# Reading a nanobody interface on IraP, one edit at a time

Our target is the anti-adapter protein IraP from Enterobacterales.

Target sequence: MLKPSVEASTEEKQLYGIKKAVIGLIEFVTTSLEQLGVDKLNEIVDPSLDELEVIIIELDKEASNYDDLNLRQALLLSRILISDIRQKNPEICAEGSRMLRRAQIL

Starting nanobody, numbered straight along the chain: QVQLQESGGGLVQAGGSLRLSCAASGSIFSAYVMGWYRQAPGKQREFVAISIEEYPYEAGSVKGRFTISRDNAKNTVYLQMNSLEPEDTAVYYCNVLQDRVLYWGQGTQVTVSA

Structure prediction before any mutation:
């Protein structure tokens, strides 16, 4: 992801900020999943799955103001990952790895 | 490595305010995610607030009373605590996600008296 120039428009700077936040969210969820496991993410730790979903919804609302397919897909996949963590889907680790790789191309 | 130092805790009467600070030192401070957590005696550590880049989120139990903010120039995250209640008494910890490692501070005591 390229940092916008000093001359970048307000819209370009806002889009860059949203992408950084989505990257941060993805790294937080995947790191927490790796270190704490799905049961602790579900029960007591940092932030709860409901709070993470609120964050994703707010970021998706901001992202809807822009025509950036990679950003919208990353947010969609983040919501799917949260749902699969709630359901304890056995593919969660593979999904987390794919999400981290997609964050790298934002 | 990253080291975190919380400050600003202390004793305050109910209804009062405190501002906690968490200063990061060590490697380049580039974390997108910083947070505040608390642990009361005999309880598990609980989430208080998180800053994902410039997007702050506070837990429902403290929403409207506590506000997280950050100053990247000072490598510092803050927790402004207003309308404090005795139930807010706890050790408050900050954390930072850096290079896929979660770093924790040593904590600062907040005590709210009736």
């Amino acid at each position: 992801m390229l940092k916008p120039s000093v001359e970048a428009s307000t819209e370009e700077k806002q889009l860059y900020g949203i992408k950084k936040a989505v990257i941060g969210l993805i790294e937080f969820v995947t790191t927490s999943l790796e270190q704490l496991g799905v049961d602790k993410l579900n029960e007591i730790v940092d932030p709860s799955l409901d709070e993470l979903e609120v964050i994703i919804i707010e970021l998706d609302k901001e992202a809807s103001n822009y025509d950036d397919l990679n950003l919208r897909q990353a947010l969609l996949l983040s919501r799917i990952l949260i749902s699969d963590i709630r359901q304890k889907n056995p593919e969660i680790c593979a999904e987390g790895s794919r999400m981290l790789r997609r964050a790298q191309i934002l | 490595q990253v080291q975190l130092q919380e400050s600003g805790g202390g004793l305050v009467q109910a209804g009062g305010s405190l501002r906690l600070s968490c200063a990061a030192s060590g490697s380049i401070f580039s974390a997108y995610v910083m947070g505040w957590y608390r642990q009361a005696p005999g309880k598990q550590r609980e989430f208080v607030a998180i800053s994902i880049e410039e997007y702050p989120y506070e837990a429902g139990s403290v929403k409207g009373r506590f506000t997280i903010s950050r100053d990247n120039a000072k490598n510092t995250v803050y927790l402004q605590m207003n309308s404090l209640e005795p139930e807010d008494t706890a050790v408050y910890y900050c954390n930072v996600l850096q290079d896929r490692v979660l770093y924790w501070g040593q904590g600062t005591q907040v005590t709210v008296s009736a």

Every structure here is computed, and so is every binding effect I describe: these are predictions, not measurements.

## CDR2 and CDR3

We begin with Y55F + L97Y. If both edits are made, predicted binding to the target is likely to be far poorer. In CDR2, Y55 packs against the target's A21, L59 and E62; in CDR3, L97 lies on E27, F28 and T31. Neither replacement settles into a reliable modelled position. The larger, more polar tyrosine may suit the leucine's site badly, but the edits came together, so we can't divide the blame. The start stays our best design so far.

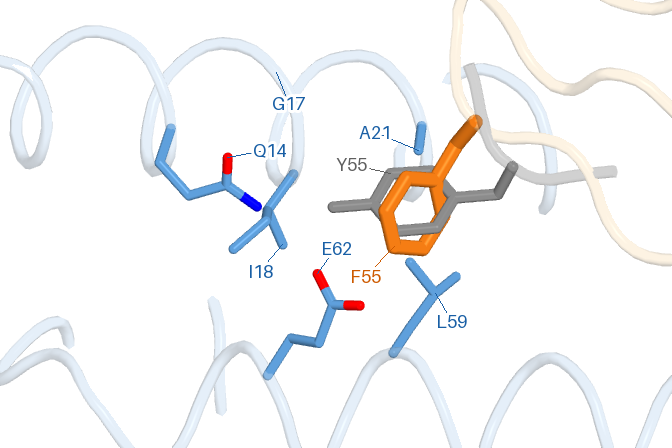
Y55F in close-up, with the old side chain gray, the new one orange and target residues including A21, L59 and E62 in blue. Dashes in these pictures mark polar contacts in a single prediction; the discussion ignores those that don't recur across predictions.

Next step: I52R + L102F. Under this pair, predicted affinity for the target goes down. I52, in CDR2, sits among the target's A21, G24, L25 and I55, while L102, in CDR3, rests on F28. Both new side chains lack a dependable placement. A charged arginine is probably a poor fit for such a greasy spot, though L102F may share responsibility. We keep the earlier design.

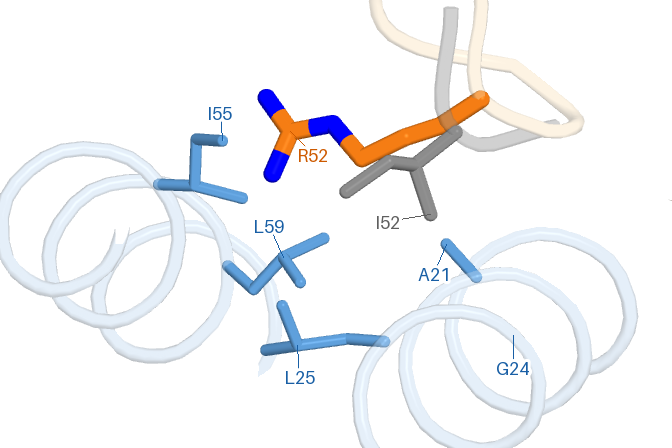
I52R laid onto the earlier design's pose, near the target's A21, G24, L25 and I55.

Now V101Y, in CDR3. This variant is predicted to engage the target about as strongly as the best design so far. V101 only grazes the target's Q35, and Y101 makes similarly light contact with Q35 and T31. Neighbouring L102 also picks up S32. Position 101 seems to sit at the margin, where extra size has little to act on. With no clear gain, the edit is not kept.

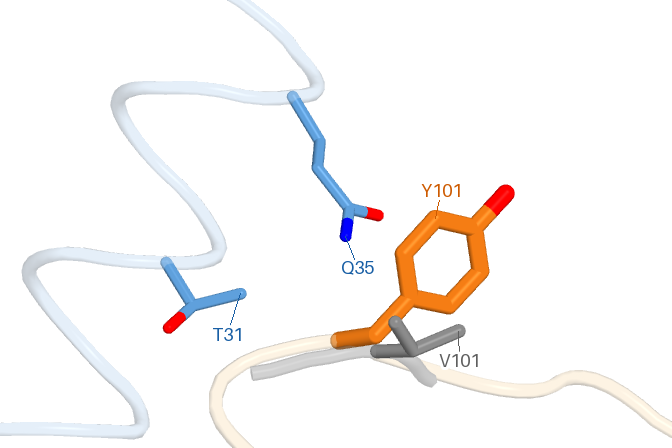
V101Y beside the target's T31 and Q35.

R100Y is also in CDR3. Introduced into the best design so far, it produces a predicted loss in binding to the target. R100 hydrogen-bonds to T30, forms a salt bridge with E34 and packs against L100, all on the target. Y100 has no trustworthy modelled contacts to replace them. Tyrosine brings no positive charge for E34, which may explain part of the loss. R100 stays.

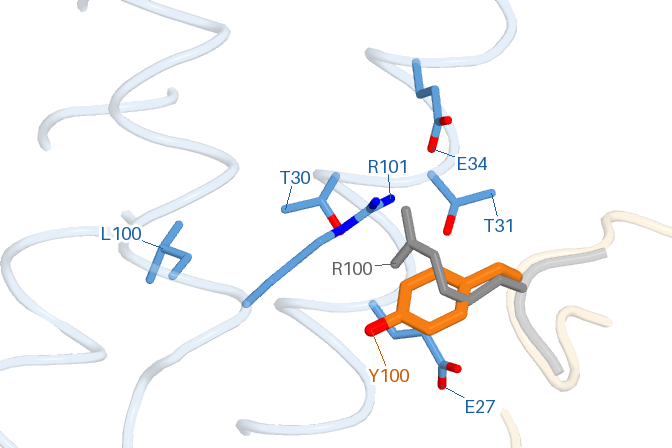
R100Y near the target's T30, E34 and L100.

Back to CDR2 with I52T, this time alone. The model says it greatly weakens the interface with the target. The isoleucine's contacts are again A21, G24, L25 and I55, and the threonine finds no reliable position among them. A smaller, more polar side chain probably gives up greasy contact here. The isoleucine remains.

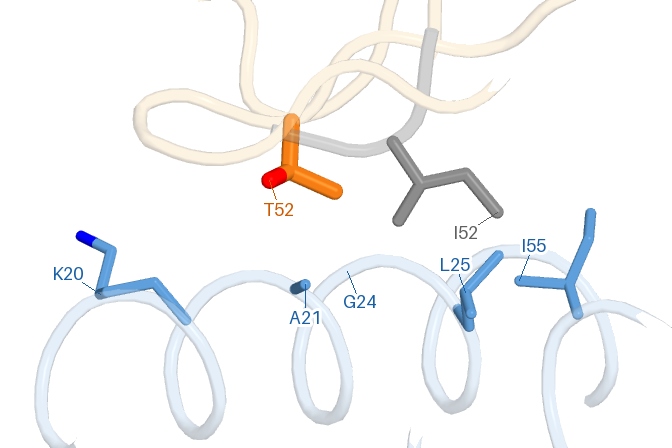
I52T near the target's A21, G24, L25 and I55.

## CDR1, CDR2 and CDR3 together

Take S30N + Y57F. Here the pair raises predicted binding. Position 30, in CDR1, has no steady target contact before or after. In CDR2, Y57 packs on the target's I55 and E58; F57 keeps both and adds L59, while the binder's I52 lets go of I55. Phenylalanine's less polar ring may suit I55 and L59, but no variant separates the two edits. Both go into the new best design.

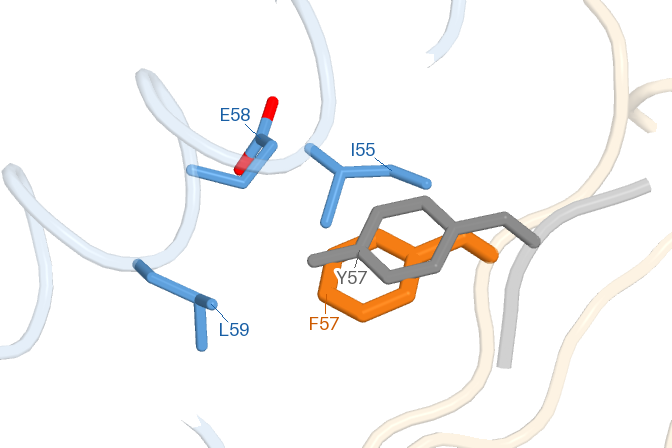
Y57F near the target's I55, E58 and L59.

On that design we try L97M, in CDR3. If this edit is made, binding to the target is predicted to be comparable. L97 touches the target's E27, F28 and T31; M97 holds on to E27 and F28 without steady contact to T31. One flexible greasy side chain replaces another, so a small effect is plausible. The best design so far keeps its leucine.

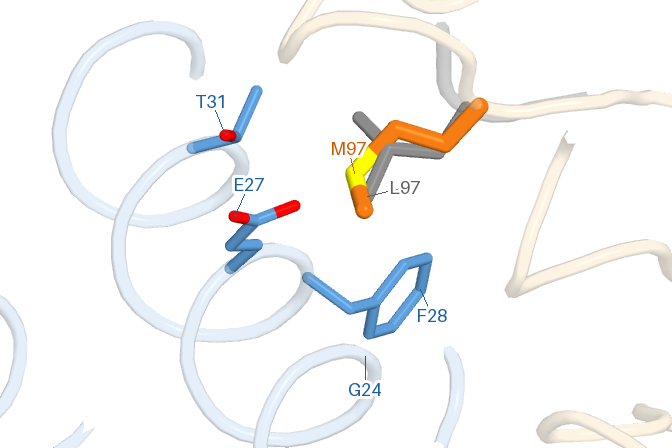
L97M near the target's E27, F28 and T31.

V33H takes us to CDR1. Under this edit, predicted affinity for the target goes down sharply. V33 packs against the target's G24 and F28, but H33 has no confident placement there. Histidine is bulkier and more polar, probably a poor exchange beside F28. The valine stays.

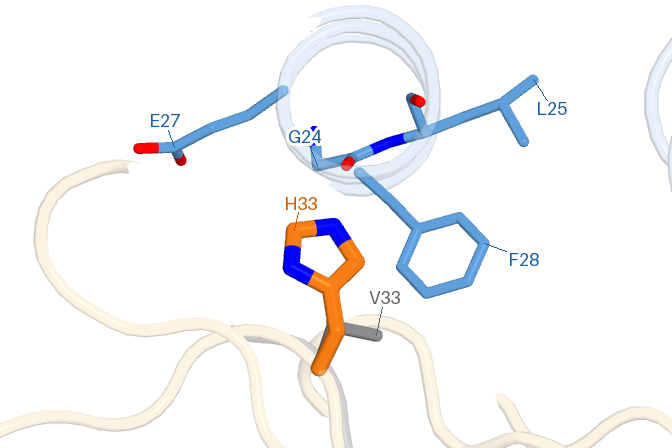
V33H near the target's G24 and F28.

Now I50W, in CDR2. The variant is predicted to engage the target less strongly than the best design so far. That may surprise you: I50 touches only the target's F28, whereas W50 adds P47, L52 and I55. Binder residue Y32 gains I23 too, though I52 loses G24. The contact list doesn't explain the poorer result. More contact is not automatically better, and I50 is retained.

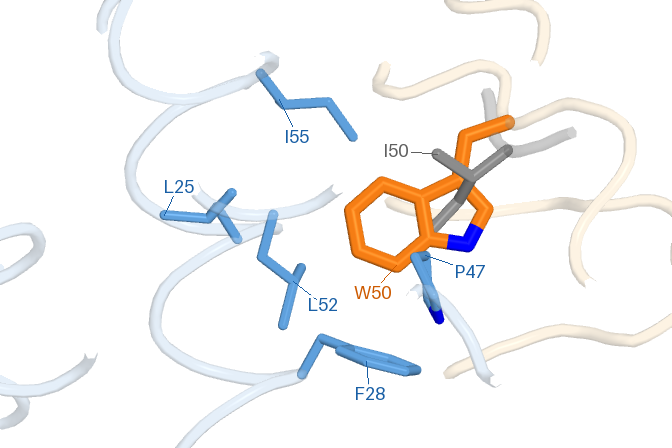
I50W near the target's F28, P47, L52 and I55.

The next step joins CDR1 and CDR3: V33I + R100K. Introduced together, they produce a predicted loss in binding to the target. I33 keeps the valine's contacts with G24 and F28. R100, packed on the target's L100 in this model, becomes a lysine that merely brushes T31. Elsewhere, the binder's E53 loses A21 and Y55 loses E62. The weaker contact at 100 may matter, but the edits aren't separated. Neither is adopted.

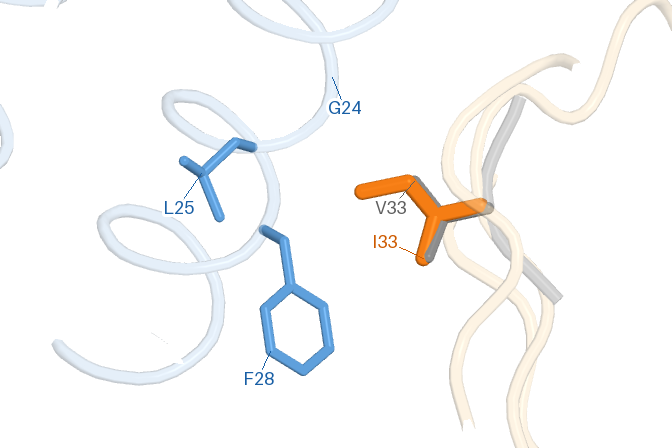
V33I near the target's G24 and F28.

Then Y55I + R100M, across CDR2 and CDR3. The model says this pair greatly weakens the interface with the target. Y55 now packs on the target's I18, A21, L59 and E62, and R100 on L100. Neither new side chain has a dependable position. The pair removes both an aromatic ring and a positive charge, either of which could contribute. Both original residues stay.

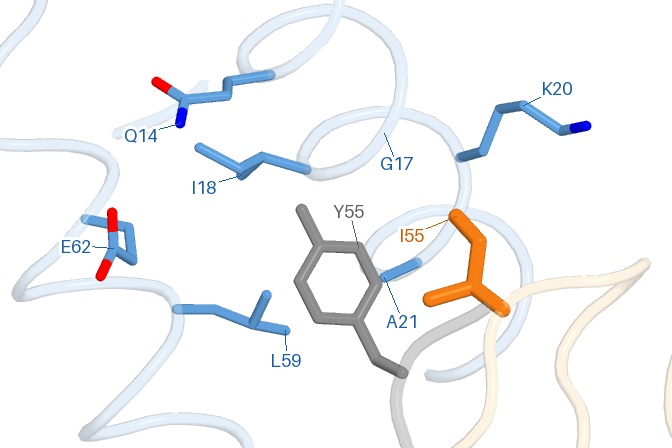
Y55I near the target's I18, A21, L59 and E62.

## CDR1 position 32 and the neighbouring CDR3

Y32K is a single edit in CDR1. Here it raises predicted binding. Y32 packs on the target's K20 and G24; K32 instead packs on E27 and forms a salt bridge with it. The likely reason is simple: opposite charges now meet. K32 enters the best design so far.

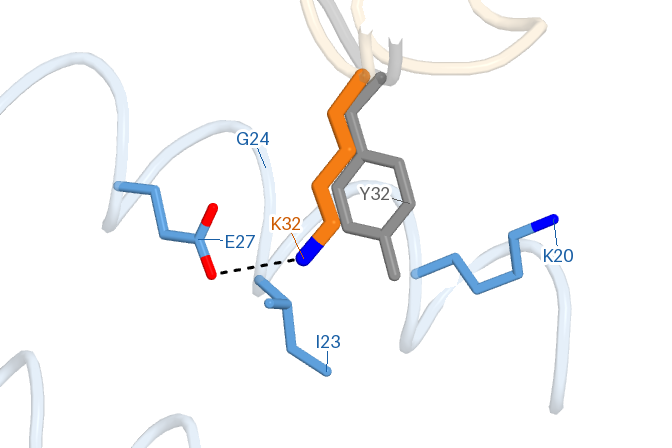
Y32K near the target's K20, G24 and E27.

With K32 in place, we try L97V + L102Y in CDR3. If both are made, predicted binding to the target is likely to be far poorer. V97 keeps F28 and T31 but loses E27. Y102 keeps the same two target residues, adds S32 and Q35, and hydrogen-bonds to S32. K32 also reaches I23, while R100 loses L100. The binder's D99 makes a backbone hydrogen bond to E27, yet its negative charge sits close to that glutamate's. This repulsion may outweigh the gains, but we can't assign the loss to either edit. The leucines stay.

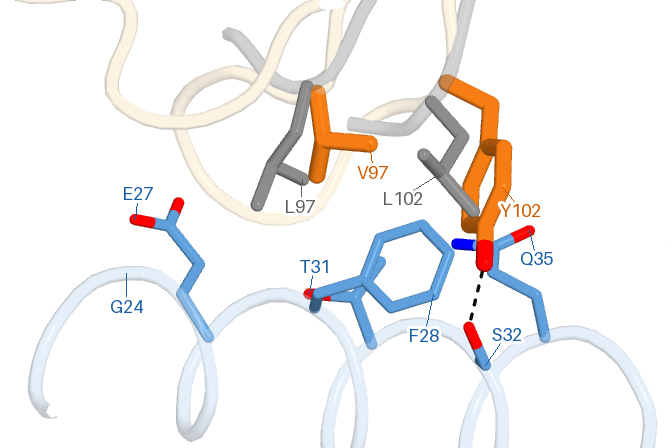
L97V and L102Y near the target's E27, F28, T31, S32 and Q35.

V101E + L102V comes next, also in CDR3. Under this pair, predicted affinity for the target goes down. E101 makes the same slight contact with T31 and Q35 as V101. V102 still packs on F28 and T31, and its backbone gains a hydrogen bond to Q35. Binder residue A59 newly packs on the target's E51. Nothing in these contacts accounts for the loss, and the pair is set aside.

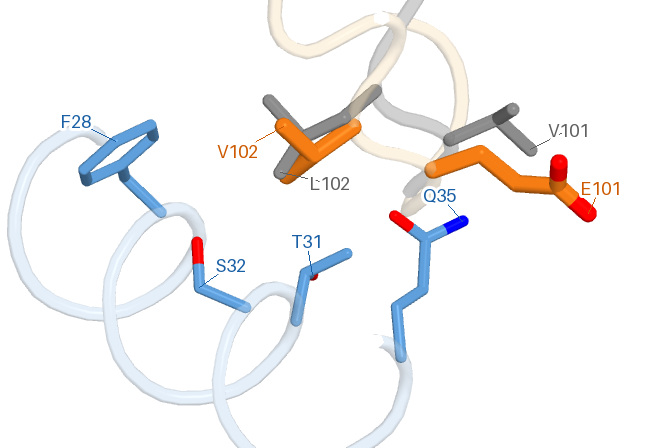
V101E and L102V near the target's F28, T31, S32 and Q35.

We return to L97M, now alongside K32. This variant is predicted to engage the target more strongly than the best design so far. M97 packs on E27 and F28 but again loses T31. R100 gains contact with E27, while V33 loses G24. The same edit made little difference before Y32K, so its surroundings may matter, though the contacts don't show exactly how. This time M97 is kept.

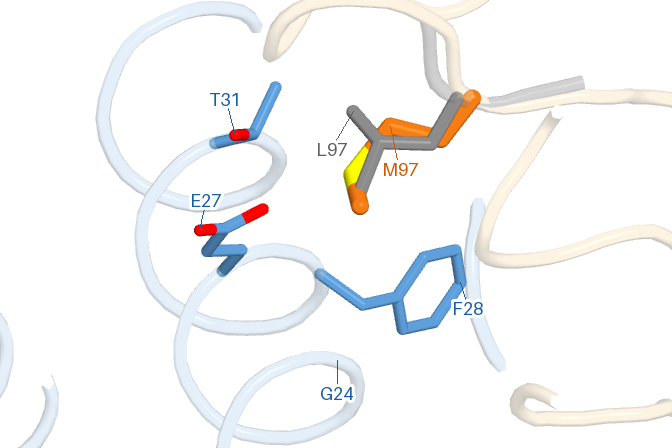
L97M near the target's E27, F28 and T31.

## CDR3 around the arginine, and CDR2 position 55

R100G strips the side chain from that CDR3 arginine. Introduced into the best design so far, it produces a large predicted loss in binding to the target. R100 packs on E27 and L100, hydrogen-bonds to T30 and T31, and pairs with E34. G100 just skims T31, and K32 stops packing on E27. Without a side chain, glycine cannot supply the arginine's charge or reach. R100 stays.

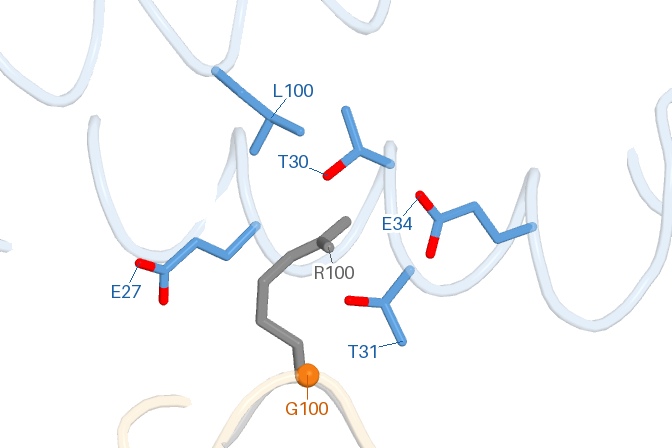
R100G near the target's E27, T30, T31, E34 and L100.

N95Y is elsewhere in CDR3. The model says it strengthens the interface with the target. N95 makes only slight contact with F28; Y95 packs on F28 and D46, and its side chain hydrogen-bonds to D46's backbone. The backbone of L102 also gains a hydrogen bond to Q35. An aromatic side chain with a polar group probably suits this mixed site. Y95 joins the best design so far.

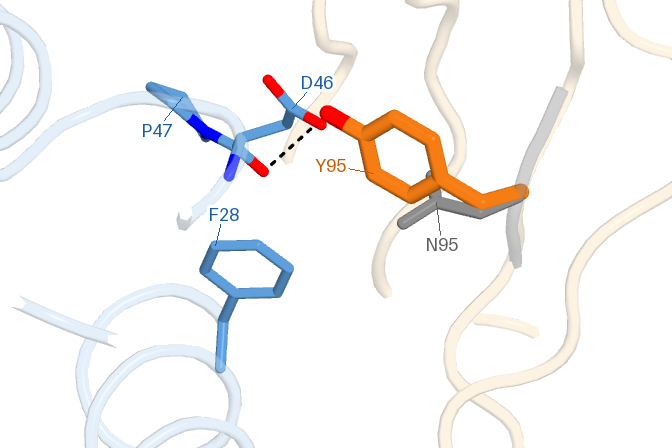
N95Y near the target's F28, D46 and P47.

Now we reverse an earlier change with M97L. Here the edit lowers predicted binding. Both residues pack on the target's E27, F28 and T31, so the listed contacts offer no explanation. What we have is a preference for methionine in this setting. M97 remains.

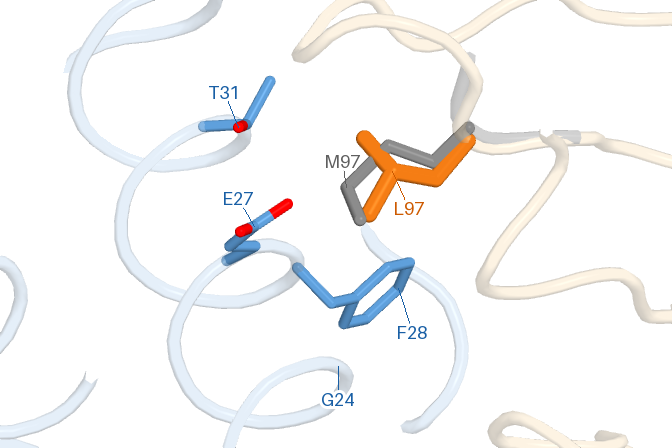
M97L near the target's E27, F28 and T31.

Y55L tests CDR2 position 55 by itself. If it is made, predicted binding to the target is likely to be far poorer. Y55 packs on G17, I18, A21 and L59; L55 keeps only A21. Y95 loses its hydrogen bond to D46, and R100 loses E27 and its bond to T30. New backbone hydrogen bonds, from F47 to V45 and from R100 to Q35, don't rescue the prediction. Leucine's lack of an aromatic ring probably costs contact. The tyrosine stays.

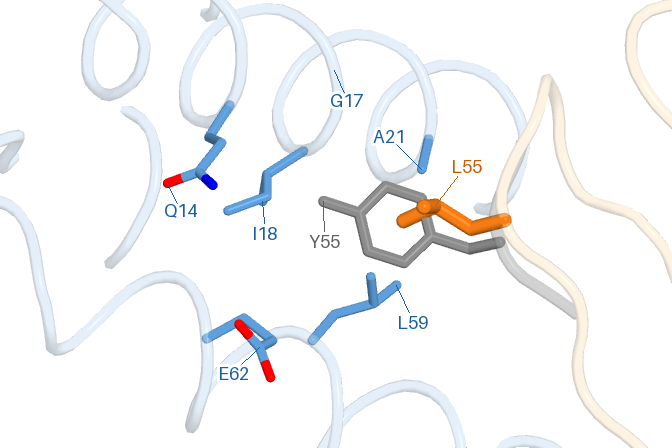
Y55L near the target's G17, I18, A21 and L59.

## What this target wants from a binder

The overall best is therefore the design carrying S30N, Y32K, Y57F, N95Y and L97M, predicted to bind far better than the start.

Final nanobody sequence: QVQLQESGGGLVQAGGSLRLSCAASGSIFNAKVMGWYRQAPGKQREFVAISIEEYPFEAGSVKGRFTISRDNAKNTVYLQMNSLEPEDTAVYYCYVMQDRVLYWGQGTQVTVSA

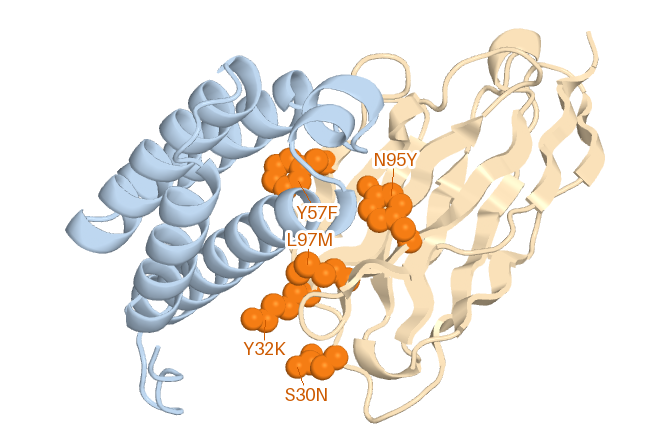
The whole final complex, with the target pale blue, the binder pale orange and the side chains that differ from the start as orange spheres.

The predictions favor a greasy center with well-placed charge around it. In CDR2, keep I52 among A21, G24 and L25: threonine alone is heavily penalized. Keep Y55 too, since leucine alone does badly; phenylalanine and isoleucine also fail, but only in pairs. I50 is preferred to tryptophan despite the latter's extra contacts. F57 looks useful beside I55, E58 and L59, with the caveat that it arrived with S30N.

In CDR1, favor lysine at 32 to meet E27, and a small greasy valine at 33. Avoid histidine there; isoleucine remains unresolved because it was tested with R100K.

In CDR3, favor tyrosine at 95 for F28 and D46, and methionine at 97 once K32 is present. Hold on to R100, which can engage E34, T30 and T31: tyrosine and glycine each lose ground alone, while lysine and methionine were tested only in losing pairs. L102 is best left alone for now, though none of its replacements was tested separately. Position 101 offers little: tyrosine changes almost nothing, and glutamate's own effect is unknown.

Above all, don't just count contacts. Ask whether each side chain's size, charge and polarity suit the target residues it meets.